Histidine triad protein D is a surface protein of Streptococcus pneumoniae, and the target here was a short segment of it. The site of interest lay where a helix ends and runs into a loop.

Target sequence: MINAKIAEAEALLEKVTDSSIRQNAMETLTGLKSSLLLGTKDNNTISAEVDSLLALLKKSQPAPIQ

The binder was an antibody Fv, with a heavy chain (HC) and a light chain (LC). Residues are numbered sequentially along each chain.

Starting design: VH: EVQLVESGGGLVRPGRSLRLSCTVSGFTLSDYIMSWVRQAPGKGLEWISFITPKSRGGTKEYAASVKGRFTISRDDSKNIAYLQMNSLKTEDTAVYYCTRGPRDDADGIYRPQMDVWGQGTTVTVSS VL: DIQMTQSPSSLSASVGDRVTITCRTSQDIGSELAWYQQKPGKAPKLLIFDTSNLHTGVPSRFSGSGSGTVFTLTISSLQPEDFAAYYCQQYYDVQFTFGQGTRLEIK

A model of the two together, with the target as the first chain:
């Protein structure tokens, strides 16, 4: 479940054109993947942070071209 | 008492290999993240590698300076962690420490910061 | 890799002084930062984890604070045994990194 959310975040991240938002999201996602691997946060906390990241990424999608 | 003891250091020529061992006692190795950290003479600390418990997938990570040349491993049944160092270079000269991350059983969260360190073993790579 | 820059690189102080060592990170690392003390010829010792939590047995004159990209280690009243090197370390990313170190010397 968390892995599926991370995969969705990675896919949305590729479509973000604002370089500042993309860099911030990459750094956040790196930390979340590290936390999941190392076990440095509980899974509920990781899931909530991924959900927040997903919301930001969905809001940050580029406008449709013409 | 919790103890980590490194061994296997020595003087070797460039291009050769060494295997470092970290023998642990006073705790169950299989519960902990284990790391290797080195310190070149007169320099700061450099993290080299970690290995996670099997419960976290037994995942290995390496610093860019050693990736492809060094291999971390663990034998939980023997309470030993290893660092296989191949293709050694003069810049690999350092004291090598093994370390463990503490485990916080109260919240079930692993803590990868390094609460117990061995005394170090010296590796000198010189022509 | 997350770059960790300590300041100052060295300082001289007297017993009883209050000192502060700063660690700046190249990106936000939340609170996933530790501090270590290393005396000459010895292995490092953990002082502080998760920014502000004292490791077992560490004297209360040590404290840590900060968040995001700026973190501090404070020693409220230096003792003779506190003259050592100090390192910060992040574990936000699996590519763990240390600061370059701060050498605290007796004046």
């Amino acid at each position: 479940m968390i892995n599926a959310k991370i995969a969705e975040a990675e896919a949305l991240l590729e479509k973000v054109t604002d370089s500042s938002i993309r860099q911030n999201a990459m750094e956040t996602l790196t930390g979340l993947k590290s936390s999941l691997l190392l076990g440095t946060k509980d899974n509920n906390t990781i899931s909530a942070e991924v959900d927040s990241l997903l919301a930001l990424l969905k809001k940050s999608q580029p406008a449709p071209i013409q | 008492e919790v103890q980590l003891v490194e061994s296997g250091g020595g003087l070797v020529r460039p291009g050769r290999s060494l295997r470092l061992s970290c023998t642990v006692s006073g705790f169950t190795l299989s519960d902990y993240i284990m790391s290797w950290v080195r310190q070149a003479p007169g320099k700061g600390l450099e993290w080299i590698s970690f290995i996670t418990p099997k419960s976290r997938g037994g995942t290995k990570e390496y610093a860019a300076s050693v990736k492809g040349r060094f291999t971390i491993s663990r034998d939980d049944s023997k309470n030993i962690a290893y660092l296989q160092m191949n293709s050694l270079k003069t810049e690999d000269t350092a004291v090598y420490y093994c370390t463990r991350g503490p485990r916080d059983d109260a919240d079930g969260i692993y803590r990868p910061q390094m609460d117990v360190w061995g005394q170090g073993t010296t590796v000198t790579v010189s022509s | 890799d997350i770059q960790m820059t300590q300041s100052p690189s060295s300082l001289s102080a007297s017993v009883g002084d209050r000192v502060t060592i700063t660690c700046r990170t190249s990106q936000d690392i939340g609170s996933e930062l530790a501090w270590y003390q290393q005396k000459p010829g010895k292995a490092p010792k953990l002082l502080i984890f998760d920014t502000s939590n004292l490791h077992t047995g560490v004297p209360s004159r040590f404290s840590g604070s900060g968040s995001g990209t700026v973190f501090t280690l404070t020693i409220s009243s230096l003792q003779p045994e506190d003259f050592a090197a100090y390192y910060c370390q992040q574990y936000y990313d699996v590519q763990f990194t240390f600061g370059q170190g701060t050498r605290l010397e007796i004046k």

The helical part of the site comprised Glu27, Thr28, Thr30, Gly31, Ser34, Leu36, Leu37 and Leu38, and the loop ran from Gly39 through Thr40 and Lys41 to Asp42. Residues marked HC or LC belong to the binder, and all others to the target. Every structure and binding outcome described here was computed, and none was measured. The starting design, which could not be placed reliably on the target, served as the first running best.

In trial 1, the binder took on HC R56F, and its predicted engagement with the target was impaired. The replacement exchanged a flexible, positively charged side chain in CDR-H2 for an aromatic ring. Neither design had a dependable pose, so no particular contact could account for the loss.

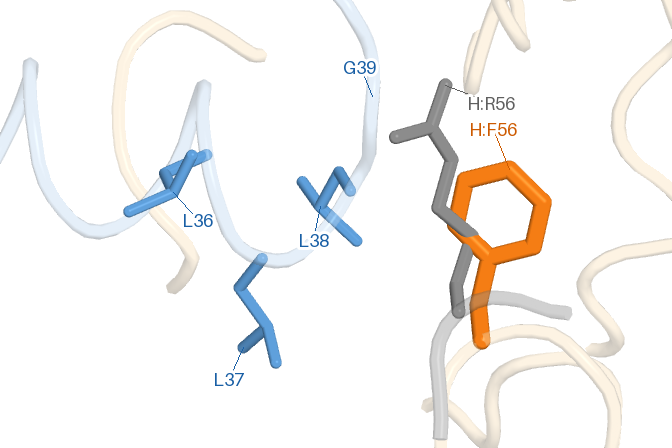
HC R56F is shown beside target Leu36 to Gly39, with the old side chain in gray, the new one in orange and the target's residues in blue. Only one of the repeated predictions is pictured each time, with dashes for its possible hydrogen bonds; the discussion ignores those that don't recur across predictions.

The variant of trial 2, with HC R56Y and LC Y91A, showed reduced binding in the prediction. It put a ring at HC position 56 and removed one from CDR-L3. The pose remained uncertain, and the two effects could not be separated.

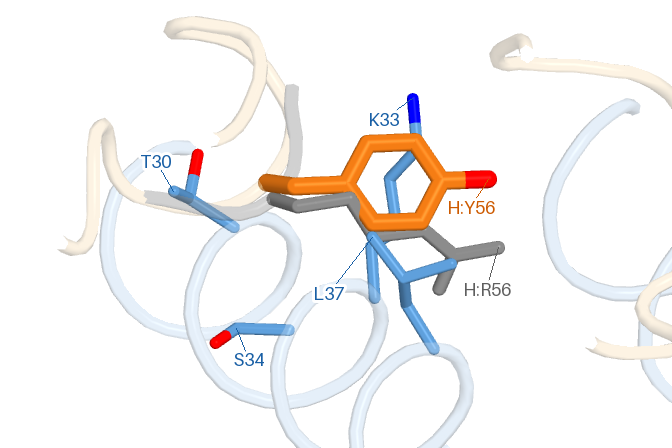
HC R56Y is shown with target Thr30, Lys33, Ser34 and Leu37, the old binder laid onto the new pose.

When HC R56K and HC T59P were made in trial 3, computed binding went down. Lysine kept the positive charge, while proline restricted the CDR-H2 backbone. With no reliable placement, the cause stayed open.

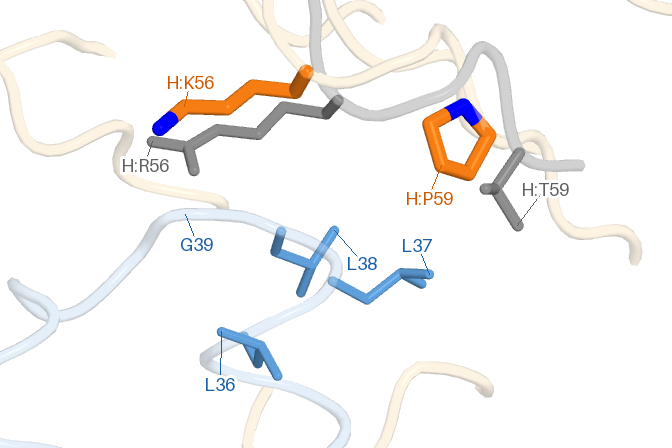
HC R56K and HC T59P are shown near target Leu36 to Gly39.

Given LC Y91G and LC Y92N in trial 4, the model expected diminished binding. The pair stripped neighboring aromatic rings from CDR-L3, leaving less surface to bury, although there was still no trustworthy pose in which to test that explanation.

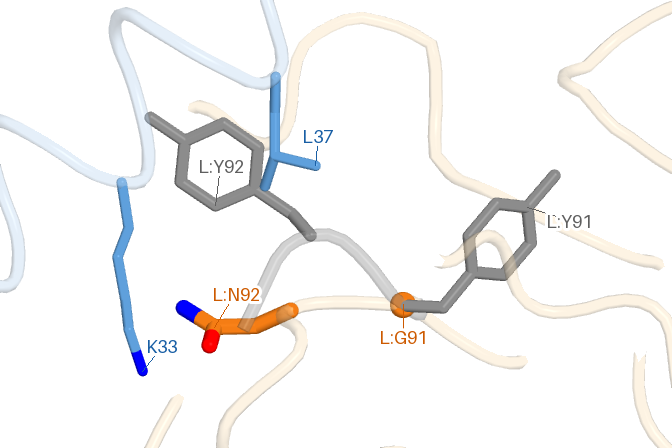
LC Y91G and LC Y92N are shown with target Lys33 and Leu37, the old binder laid onto the new pose.

Versus the running best, the combination of HC L29V and HC I109R in trial 5 was predicted to bind better. A defined pose emerged, in which HC Arg109 of CDR-H3 hydrogen-bonded to the backbone of Gly39 and lay against Lys41. Arginine can donate hydrogen bonds to exposed carbonyls, as isoleucine's side chain cannot, and this plausibly suited the loop. HC Val29 in CDR-H1 made no lasting contact, but an indirect contribution could not be excluded. Both replacements were carried forward.

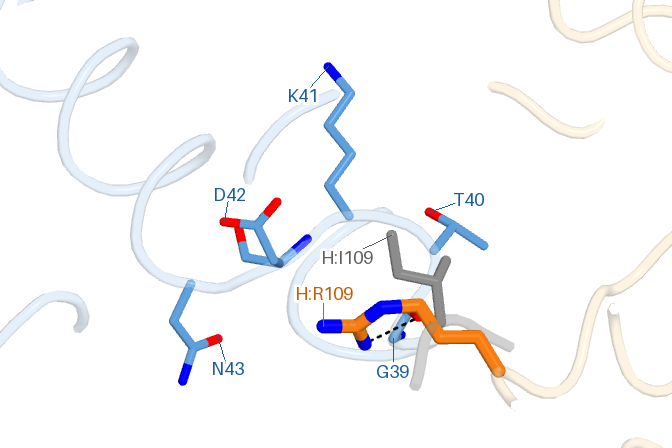
HC I109R is shown against the target loop from Gly39 to Asn43.

When HC P53A and HC R103Y were applied in trial 6, modelled binding strengthened. Neither position, in CDR-H2 and CDR-H3 respectively, had a steady contact before or after. The gains appeared elsewhere: HC Arg109 formed a salt bridge with Asp42, and the backbone of HC Tyr110 hydrogen-bonded to that of Gly39. One or both replacements may have let the binder's loops settle differently. The pair joined the running best.

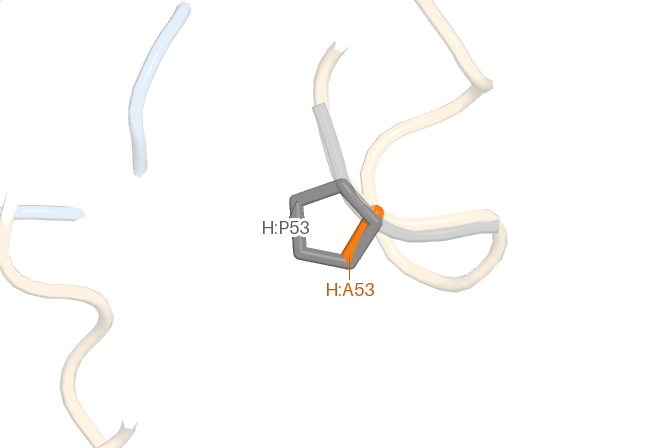
HC P53A is shown, with no target residue close enough to be drawn.

In trial 7, the binder took on HC R56K, HC R109V, LC Y92L and LC D93N, and its expected engagement was impaired. HC Arg56 had hydrogen-bonded to the backbone of Leu36, whereas lysine only rested against Leu38 and Gly39. HC Val109 still met Thr40 and Lys41 but could not pair with Asp42. LC Tyr92 had hydrogen-bonded to the backbone of Glu27 and covered Gly31, while leucine merely grazed the helix. LC Asn93 also sat more loosely on Thr30 than aspartate had. New packing by HC Ile33, HC Thr52 and HC Tyr110 apparently did not make up for the lost polar bonds.

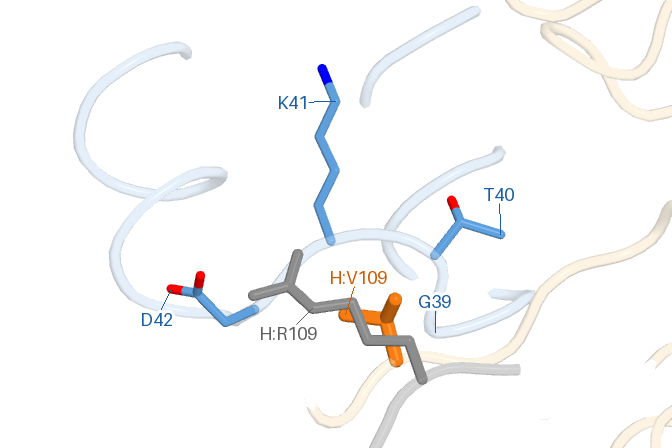
HC R109V is shown beside target Gly39, Thr40, Lys41 and Asp42.

The variant of trial 8, with HC F50Y, HC R56K, HC R109N and LC D93N, showed sharply reduced predicted binding and could no longer be placed reliably. HC Phe50 had lain against Leu37 and Leu38, a hydrophobic patch where an added hydroxyl might be poorly accommodated. The arginines that reached Leu36 and Asp42 were replaced as well, so no single change could be blamed.

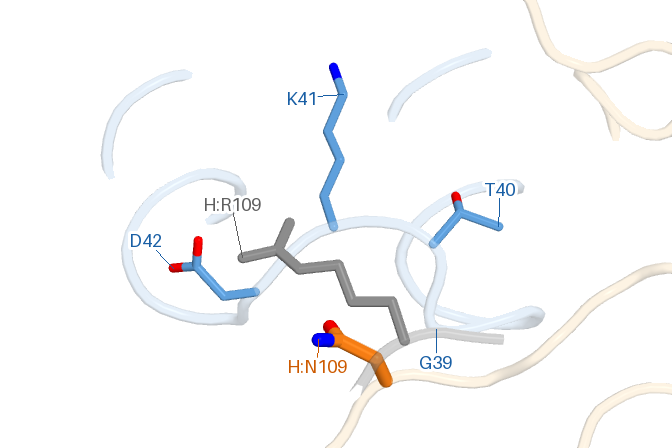
HC R109N is shown with the target loop from Gly39 to Asp42.

When HC R56Y and LC Q27F were made in trial 9, computed binding fell steeply, and the pose became uncertain. HC Arg56 had bonded to the Leu36 backbone and lain against Gly39, while LC Gln27 in CDR-L1 had rested against target Glu27. Carbonyls at the end of a helix tend to welcome a positively charged donor, which tyrosine is not, and phenylalanine offers a glutamate no polar partner. Either mismatch could have contributed.

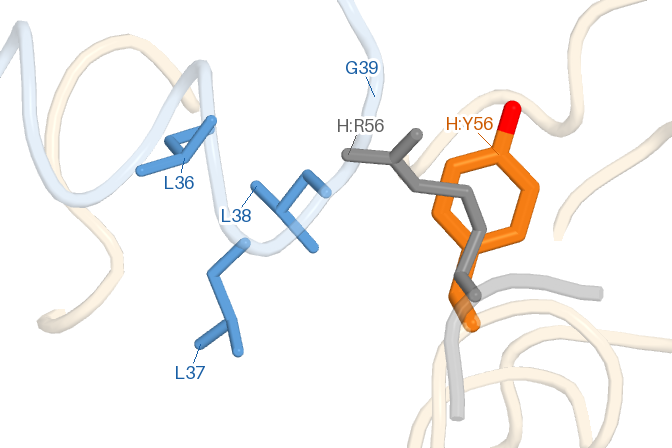
HC R56Y is shown near target Leu36, Leu37, Leu38 and Gly39.

Given LC Q27H and LC F96M in trial 10, the model expected greatly diminished binding. LC Gln27 had met target Glu27, and LC Phe96 in CDR-L3 had pressed against Leu38, but the variant had no dependable pose. Methionine is hydrophobic yet lacks a rigid, flat face, which may have mattered, although the histidine could equally have been responsible.

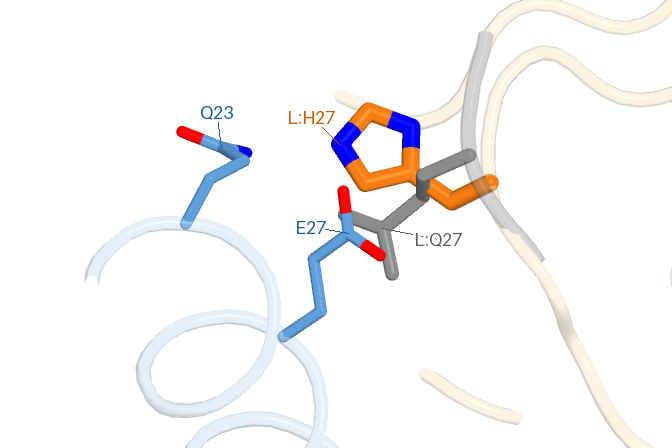
LC Q27H is shown beside target Gln23 and Glu27.

Versus the running best, the set of HC T52V, LC E32W, LC Y92G and LC V94G in trial 11 was predicted to bind far worse. HC Thr52 had only brushed Leu37 and Leu38, and LC Glu32 had only brushed Lys41. The glycines removed more: the LC Tyr92 side chain at Glu27 and Gly31, and the LC Val94 side chain at Ser34 and Leu38. A barer, more flexible CDR-L3 was a plausible reason that the pose dissolved, though the bulky tryptophan may also have interfered.

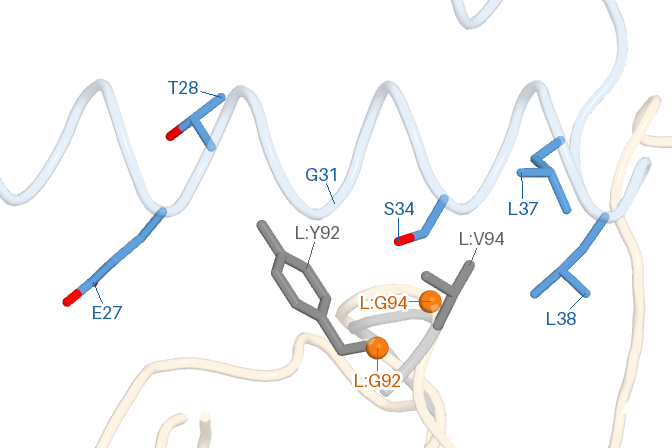
LC Y92G and LC V94G are shown along the target helix from Glu27 to Leu38, the variant laid onto the earlier design's pose.

When LC E32D was applied in trial 12, modelled binding persisted about unchanged. The shorter acid in CDR-L1 gave up a marginal contact with Lys41, and the salt bridge between HC Arg109 and Asp42 also disappeared. Neither interaction therefore seemed essential, perhaps because exposed charges are already well solvated by water. The replacement was not kept.

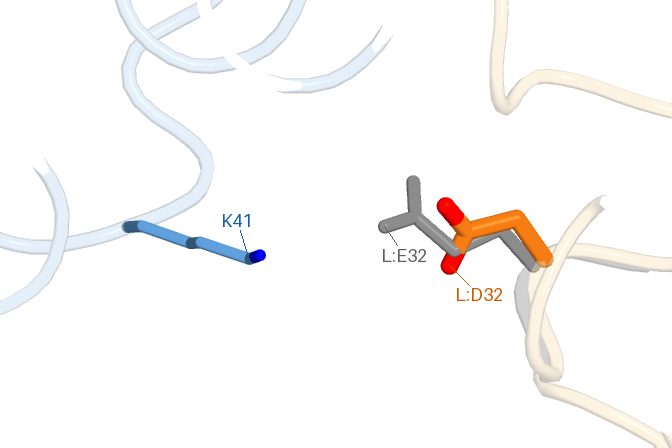
LC E32D is shown with target Lys41.

In trial 13, the binder took on HC R111H, and its predicted engagement was enhanced. The arginine in CDR-H3 had scarcely reached Thr40, and the histidine made no steady contact, but neighboring HC Tyr110 now settled against Gly39. A shorter, largely neutral side chain may have let the two loops fit more closely. This variant became the running best.

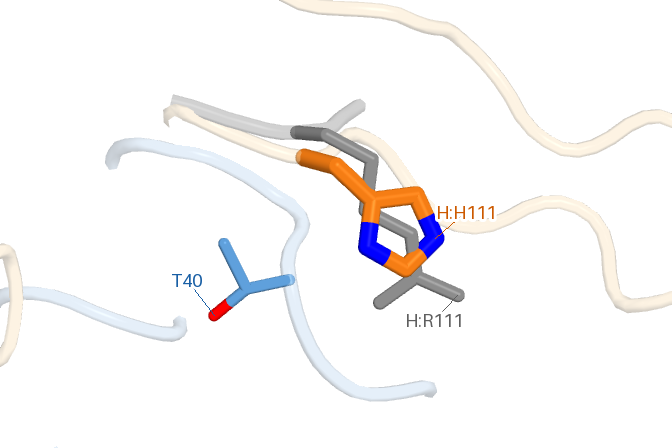
HC R111H is shown near target Thr40.

The HC P112H variant of trial 14 showed much reduced binding in the prediction. The proline had sat against Thr40, and with histidine the binder lost its defined pose. Proline offers a compact nonpolar surface and restrains the backbone, so the larger, polar ring probably disturbed the local fit, the shape of CDR-H3, or both.

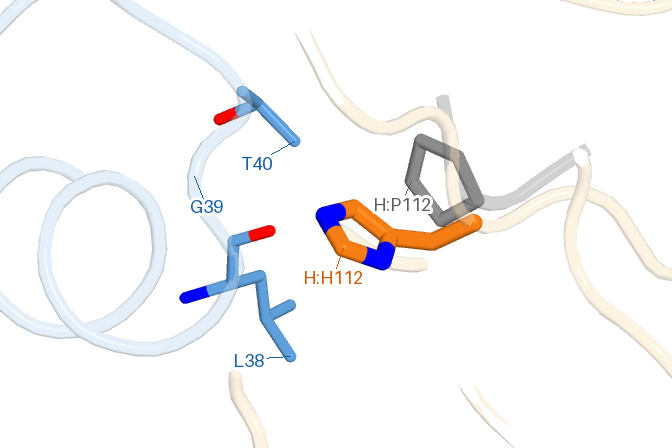
HC P112H is shown beside target Leu38, Gly39 and Thr40.

When LC F96W was made in trial 15, computed binding dropped sharply. Phenylalanine had fitted against Leu38, whereas tryptophan made only glancing contact with it. In these surroundings, the larger ring apparently could not seat itself as well.

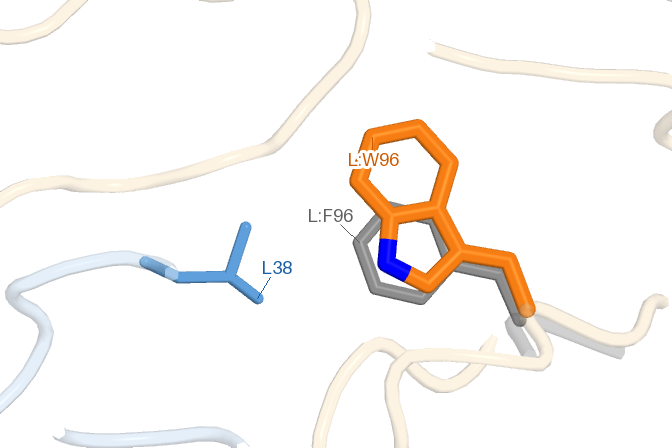
LC F96W is shown on its own with target Leu38.

Given HC G101S, HC D105E, HC D107S and LC F96W in trial 16, the model expected improved binding. This time LC Trp96 lay firmly against Leu38. LC Tyr92 gained contact with Thr30, while LC Val94 lost its backbone hydrogen bond to Ser34 and its contact with Leu38. None of the CDR-H3 replacements touched the target steadily, yet with them the tryptophan that had been costly alone was accommodated. They may have reshaped the binding surface, but their individual roles were unresolved. All four replacements were carried forward.

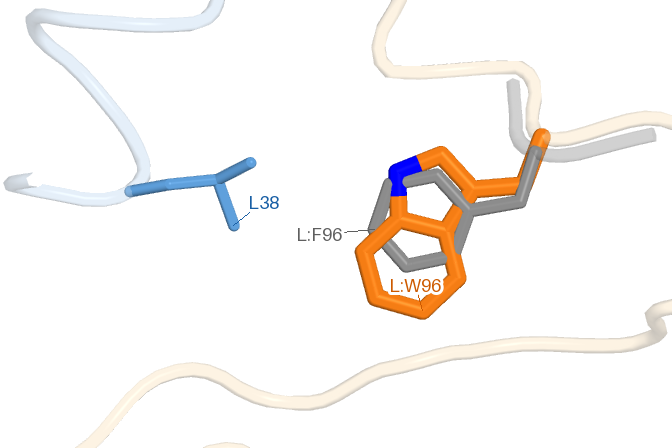
LC F96W, here accompanied by the CDR-H3 replacements, is shown with target Leu38.

Versus the running best, HC A106S in trial 17 was predicted to bind about equally well. Neither alanine nor serine at this CDR-H3 position made a steady contact, so the added hydroxyl had no evident partner on the target. The replacement was not kept.

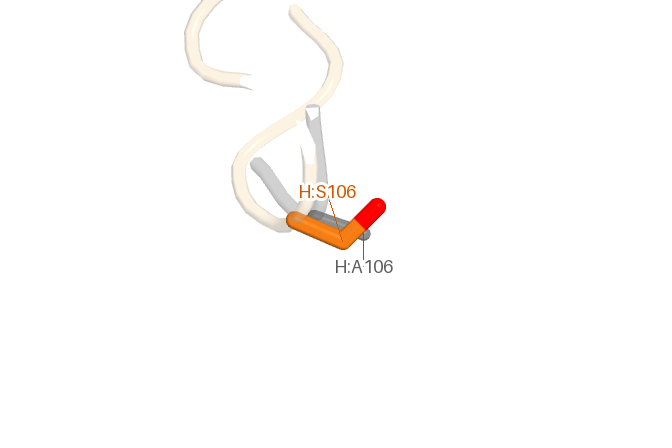
HC A106S is shown, with no target residue near enough to be drawn.

The best design overall was that of trial 16, which had a confidently modelled interface and was predicted to bind far better than the start. It carried HC L29V, P53A, G101S, R103Y, D105E, D107S, I109R and R111H, together with LC F96W.

Final design: VH: EVQLVESGGGLVRPGRSLRLSCTVSGFTVSDYIMSWVRQAPGKGLEWISFITAKSRGGTKEYAASVKGRFTISRDDSKNIAYLQMNSLKTEDTAVYYCTRSPYDEASGRYHPQMDVWGQGTTVTVSS VL: DIQMTQSPSSLSASVGDRVTITCRTSQDIGSELAWYQQKPGKAPKLLIFDTSNLHTGVPSRFSGSGSGTVFTLTISSLQPEDFAAYYCQQYYDVQWTFGQGTRLEIK

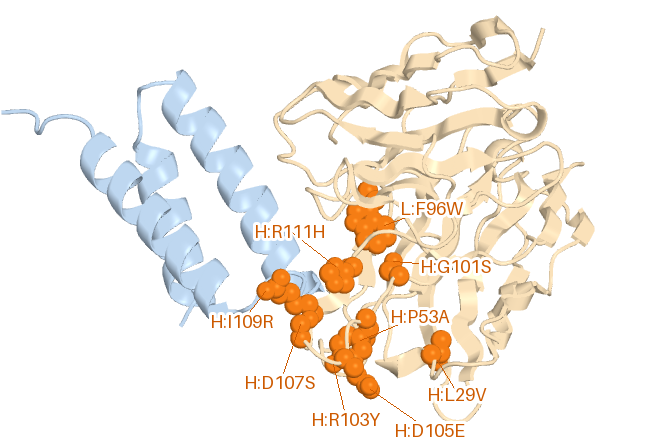
The whole final complex is shown with the target in pale blue, the binder in pale orange and the side chains that differ from the start as orange spheres.

The predictions favored a hydrophobic cover for the target's Leu37 and Leu38. HC Phe50 met both leucines, HC Thr59 met Leu37, and HC Ile33 and LC Trp96 met Leu38. LC position 96 suited an aromatic ring, with tryptophan favored only alongside the CDR-H3 changes. Along the helix, LC Tyr92 spread over Glu27, Thr30 and Gly31 and hydrogen-bonded to the Glu27 backbone and, through its own backbone, to Ser34. LC Gln27, LC Asp93 and LC Val94 flanked it at Glu27, Thr30 and Ser34, respectively.

Where the helix became loop, the predictions favored partners for the target's backbone: arginine at HC position 56 for Leu36, and the main chain of HC Tyr110 for Gly39. They also favored compact HC Pro112 against Thr40, histidine over arginine at HC position 111, and long-reaching HC Arg109 against Lys41, while a salt bridge to Asp42 appeared dispensable. The changes to avoid were histidine at HC position 112, tryptophan alone at LC position 96 and any of the tested substitutes for HC Arg56 or LC Tyr92, although the evidence on those last two positions came mostly from combined replacements.